# Editing a nanobody against a DUF4224 domain-containing protein

The target is a DUF4224 domain-containing protein from Betaproteobacteria.

Target sequence: MTPWLSQDEIDDLCDPLTQHAAQLRFIRRLGVTVGEKPNGAPLVMRAHFEETMNPAGKKRPPAKCTPNSAGLRLAYSKG

Starting nanobody, numbered sequentially along the chain: EVQLVESGGGLVQAGGSLRLSCVASGIGANLYAMAWYRQPPGNERDWVATIVGKMLLYADSVKGRFTVSRDNAKNTLYLQMNSLEPEDTATYYCWDFLNNIWGQGTLVTVSS

Computed backbone of the complex, before any changes:
Amino acid sequence: MTPWLSQDEIDDLCDPLTQHAAQLRFIRRLGVTVGEKPNGAPLVMRAHFEETMNPAGKKRPPAKCTPNSAGLRLAYSKG
Amino acid sequence: EVQLVESGGGLVQAGGSLRLSCVASGIGANLYAMAWYRQPPGNERDWVATIVGKMLLYADSVKGRFTVSRDNAKNTLYLQMNSLEPEDTATYYCWDFLNNIWGQGTLVTVSS
Repeated sequence: MTPWLSQDEIDDLCDPLTQHAAQLRFIRRLGVTVGEKPNGAPLVMRAHFEETMNPAGKKRPPAKCTPNSAGLRLAYSKG
Repeated sequence: EVQLVESGGGLVQAGGSLRLSCVASGIGANLYAMAWYRQPPGNERDWVATIVGKMLLYADSVKGRFTVSRDNAKNTLYLQMNSLEPEDTATYYCWDFLNNIWGQGTLVTVSS
């Protein structure tokens, strides 16, 4: 399992955008840090994406129970 | 400017079901990247579910019981809540990732 989102996950996230440049622009609009793979496809680190999609857990100063470590894991579904 | 308004909250008995709505309005409103959160009485806001494009994510505590969906024709995000438990009692909020805006919340009370 890679530490970055698969191309299938990127395609689901950006549906119906299929062009890499369009996908990159959209991911940046979500507030997610995105790089480029050598082929131009979006590179998104999984941990960063999960933190961004769960804003309640992303920067709480008291490091008590973190929702993203308990609640976000492995909850994907495909439509 | 974009506004989000939740509705559909109320009092329901444990084991029951409820559907919440979140209507987005204003110039630039859309439902492409949305989430539901809840704030139990006296506690901090907890994440419930996220929908971005075709990607759906659920908190473990609600997986299998809650379903998020959207109706783009009505600019309405839904949260279908089944098999409700007293621990689901909270004010539920919708969140828009693209516009960085919260709704005002709708209260759900689950009694035993």

All structures and binding outcomes described here are computed predictions, not measurements.

## 1. M55→Y and F97→H

With M55→Y in CDR2 and F97→H in CDR3, the variant outperforms the starting design in silico and becomes the template. Y55 keeps methionine's contacts with target E9, L13 and F49 and adds D12. H97 still lies against target M53, but also touches L30 and hydrogen-bonds to its backbone, which phenylalanine's ring cannot do. The pose shifts too, and neither edit can take sole credit.

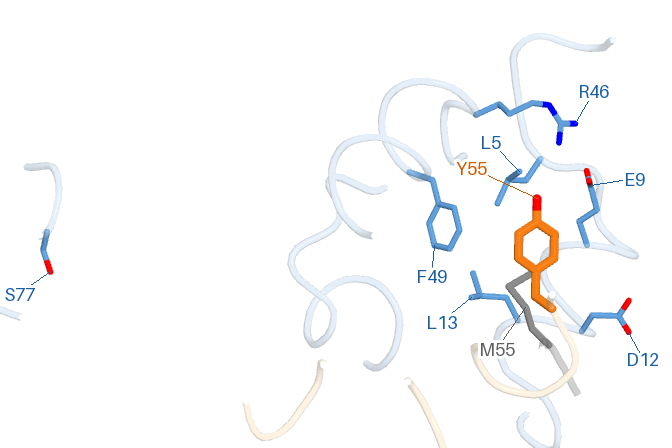
M55→Y near target E9, D12, L13 and F49, with the old side chain gray, the new one orange and the target's residues blue. Throughout, dashed lines are the polar contacts of just the one model drawn; the description keeps to bonds found in a majority of the models.

## 2. T50→E and Y55→E

The CDR2 pair T50→E and Y55→E underperforms badly in silico, so the template stays. T50 had been hydrogen-bonding to target N54. The variant has no reliable placement to inspect, but a glutamate at 55 plausibly suits neither the target's acidic E9 and D12 nor its hydrophobic L13 and F49.

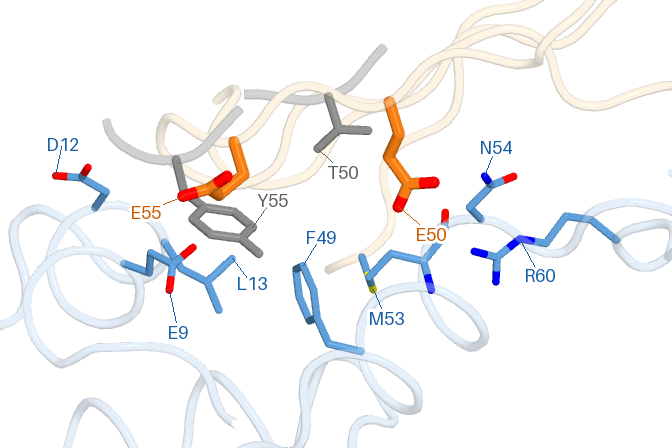
T50→E and Y55→E, with target E9, D12, L13, F49 and N54.

## 3. G53→D

G53→D, in CDR2, underperforms by a wide margin in silico and is dropped. The glycine only grazes target D12, L13 and D15, and with aspartate the model cannot settle on a complex. There may be little room for a side chain here, particularly an acidic one.

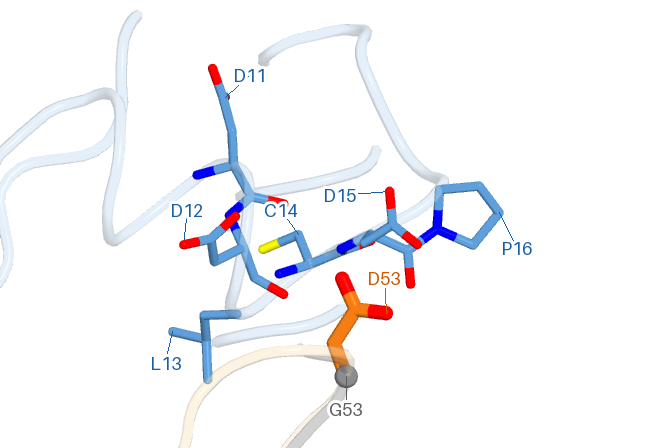
G53→D laid onto the earlier design's pose, near target D12, L13 and D15.

## 4. N100→R

N100→R, in CDR3, roughly matches the template in silico and is not kept. Neither side chain holds a lasting contact with the target. The pose moves and framework E44 meets target R60, to no evident benefit.

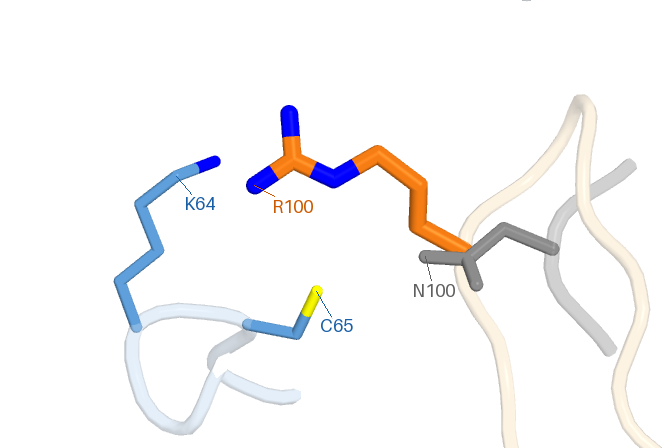
N100→R, with target K64 and C65.

## 5. L57→S

The CDR2 edit L57→S performs about level in silico, and leucine stays. Serine trades packing against target F49 and E50 for a hydrogen bond to N54. In the shifted pose, binder L98 gains target F26 while Y55 loses E9, so the changes may simply cancel.

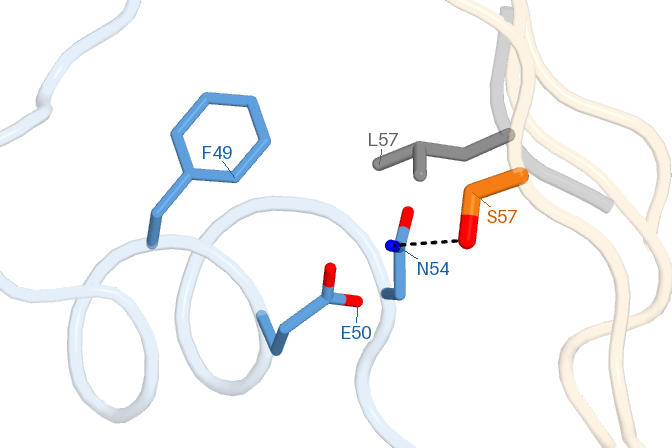
L57→S near target F49, E50 and N54.

## 6. T50→V

T50→V underperforms in silico and is set aside. Valine has nearly threonine's shape but no hydroxyl, so the hydrogen bond to target N54 goes, leaving only a brush with M53. That loss is the likely cost, despite a new contact between binder W102 and target P61.

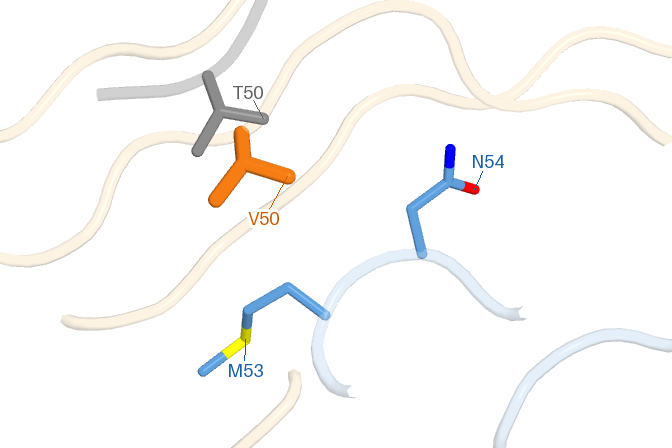
T50→V beside target M53 and N54.

## 7. Y32→I

In CDR1, Y32→I outperforms the template in silico and is carried forward. Tyrosine hydrogen-bonded to the backbone of target L13, C14 and D15 and lay against D15 and F26, whereas isoleucine keeps only F26. The contacts alone do not explain the gain; a smaller hydrophobe may just fit more comfortably.

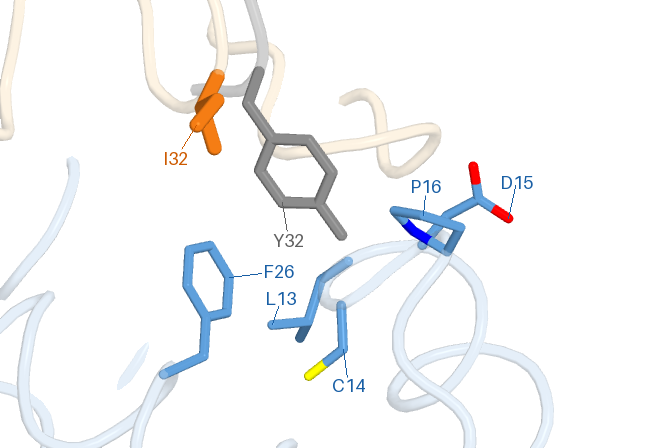
Y32→I near target L13, C14, D15 and F26.

## 8. T50→S and Y55→D

Combining T50→S with Y55→D underperforms heavily in silico, and the template is retained. T50 was hydrogen-bonding to target N54 and Y55 to E9, but the variant yields no trustworthy complex. Once more an acid replaces the ring beside target E9 and D12. Repulsion is a reasonable suspect, though position 50 changes as well.

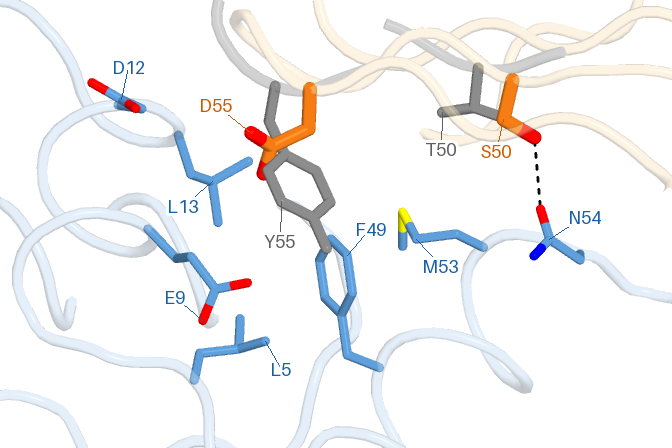
T50→S and Y55→D, with target E9, D12, L13, F49 and N54.

## 9. N100→R

On the template carrying I32, N100→R makes no real difference in silico and is left out. Like the asparagine it replaces, the arginine finds no stable partner on the target.

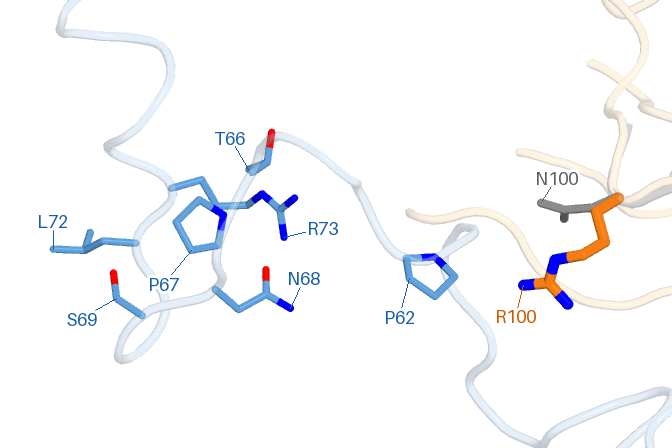
N100→R, with target residues including T66, P67, N68 and R73.

## 10. H97→R

H97→R comes out about even in silico, so histidine remains. Arginine preserves the packing on target L30 and M53 and the bond to L30's backbone, and also reaches the backbone of target T52. As the pose shifts, however, binder W47 and T50 lose their hydrogen bonds to target N54, perhaps offsetting the addition.

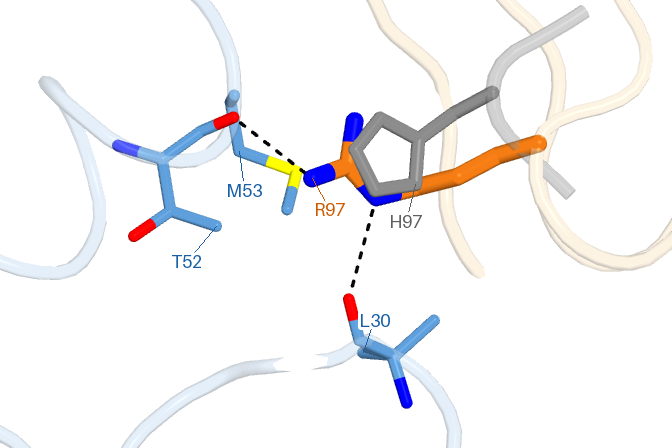
H97→R beside target L30, T52 and M53.

## 11. I32→F

The I32→F variant underperforms sharply in silico and is discarded. Both side chains rest on target F26, but with phenylalanine the binder moves, breaking the hydrogen bonds from W47 and T50 to target N54 and from Y55 to E9. Since tyrosine also trails isoleucine, an aromatic ring may be too bulky here.

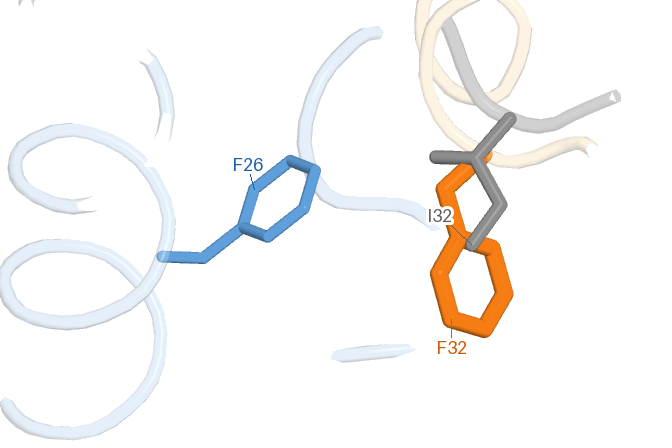
I32→F against target F26.

## 12. Y55→I and L98→F

Y55→I with the CDR3 edit L98→F underperforms in silico, leaving the template unchanged. I55 holds on to target D12, L13 and F49 but loses E9, including the hydrogen bond. F98 adds target F26 to leucine's contacts with R29 and L30. The pose shifts and binder T50 lets go of target N54, so the extra packing may not repay the lost polar contacts.

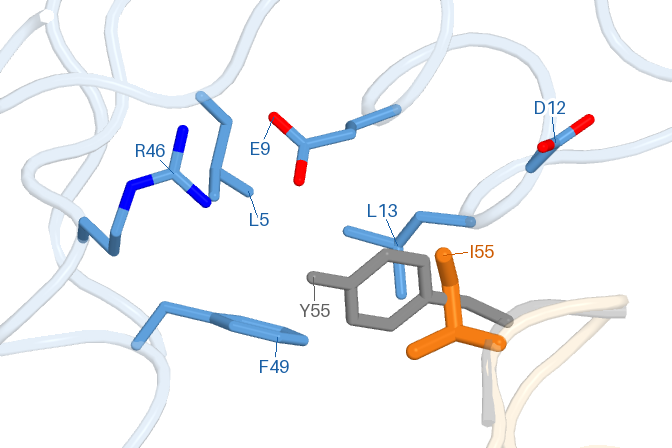
Y55→I near target E9, D12, L13 and F49.

## 13. V52→I and L57→S

Together in CDR2, V52→I and L57→S outperform the template in silico and replace it. Isoleucine's extra carbon extends the contact from target L13 and F26 to L30 and M53. S57 hydrogen-bonds to target N54, which leucine only skimmed. In the adjusted pose, binder T50 gains a bond to target M53's backbone, while W47 loses its bond to N54 and Y55 leaves E9. L57→S alone was neutral on an earlier template, which hints at better hydrophobic filling by I52 without isolating it.

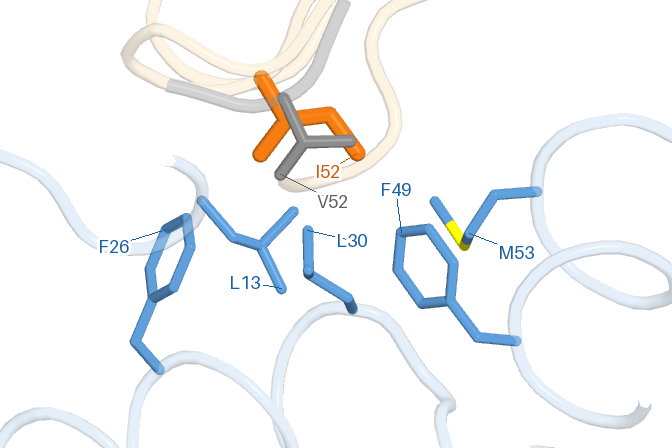
V52→I among target L13, F26, L30, F49 and M53.

## 14. G53→A and H97→Y

G53→A plus H97→Y underperforms severely in silico, and neither is adopted. Alanine presses on target D15, which glycine scarcely touched. Y97 keeps histidine's packing on target M53 and adds a bond to its backbone. These contacts do not account for the drop, although the earlier aspartate result also suggests that binder position 53 resists a side chain.

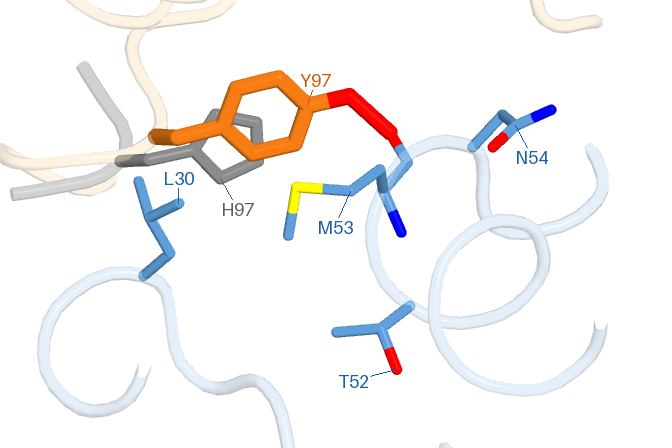
H97→Y near target L30, T52, M53 and N54.

## 15. T50→S

On its own, T50→S underperforms in silico, so threonine stays. Serine keeps the hydrogen bond to target N54 but not the one to M53's backbone, and framework Y37 and W47 come away from target P55. Read alongside the valine variant, this suggests that the site benefits from both threonine's hydroxyl and its methyl.

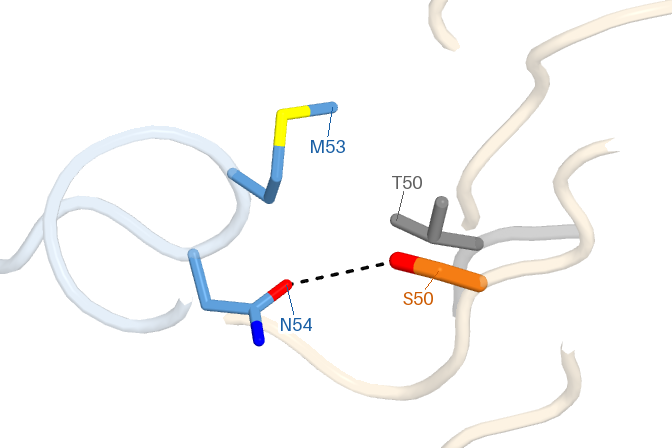
T50→S beside target M53 and N54.

## 16. Y55→K and L98→D

With Y55→K and L98→D, the variant underperforms greatly in silico and is rejected. K55 keeps target L13 and F49 and forms a salt bridge with E9, but gives up tyrosine's hydrogen bond to N54 and approaches the positively charged R46. D98 abandons leucine's packing on target R29 and L30, and the pose shifts. Either the charge repulsion or the lost hydrophobic contact could be responsible.

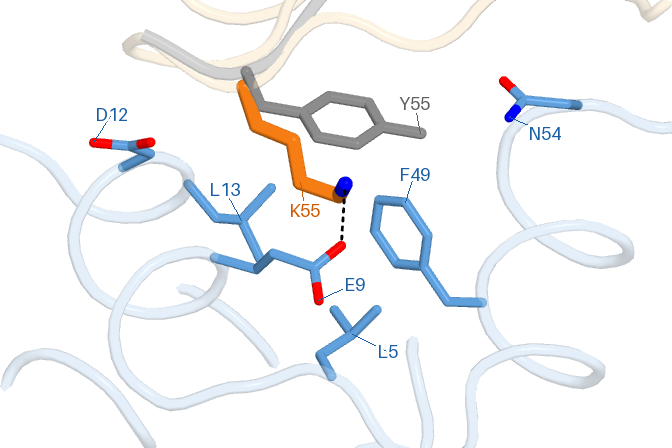
Y55→K near target E9, D12, L13, F49 and N54.

## 17. N100→R

On the template carrying I52 and S57, N100→R outperforms in silico and is kept. Asparagine only brushed target K64 and C65, whereas arginine now hydrogen-bonds to the backbone of target R29, though binder Y37 and W102 lose P61. The same edit was neutral twice before, so the intervening changes may have brought this partner within reach.

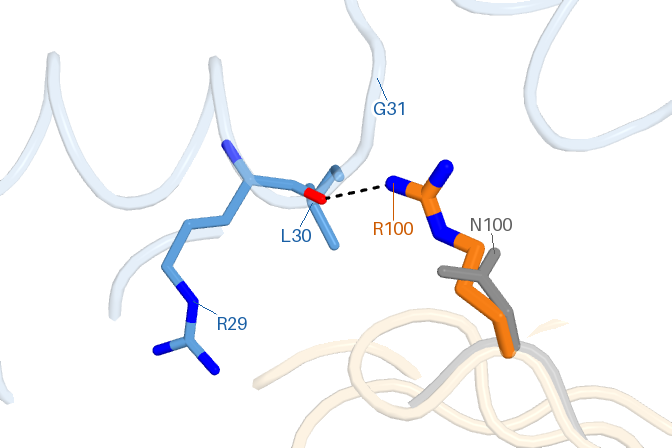
N100→R near target R29, L30 and G31.

## The final design

This last variant is the best of the run. It carries Y32→I, V52→I, M55→Y, L57→S, F97→H and N100→R, has a confidently modelled interface, and far outperforms the starting design in silico.

Final sequence: EVQLVESGGGLVQAGGSLRLSCVASGIGANLIAMAWYRQPPGNERDWVATIIGKYLSYADSVKGRFTVSRDNAKNTLYLQMNSLEPEDTATYYCWDHLNRIWGQGTLVTVSS

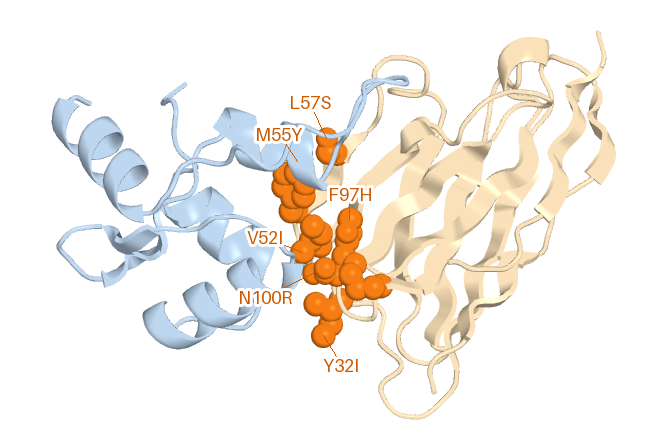
The final complex, with the target pale blue, the binder pale orange and the side chains that differ from the start as orange spheres.

## What this target wants from a binder

The predictions favor aliphatic side chains against the target's helical residues L13, F26 and L30, supplied by binder I32, I52 and L98. Beside them, tyrosine at 55 covers target L13 and F49, and histidine at 97 rests on M53, where arginine does about as well.

Polar contacts surround this patch. Target N54 hydrogen-bonds with binder T50, Y55 and S57, and threonine beats both valine and serine at 50. Binder K54, never edited, pairs its backbone with target D12 and forms a salt bridge with D15, while framework Y37 and W47 lie against target P55. Arginine at 100 appears useful when it can reach target R29's backbone.

The predictions argue against aromatic rings at binder position 32 and for keeping glycine at 53. They also caution against a charge at 55 or an acid at 98, although those edits were only tried in pairs.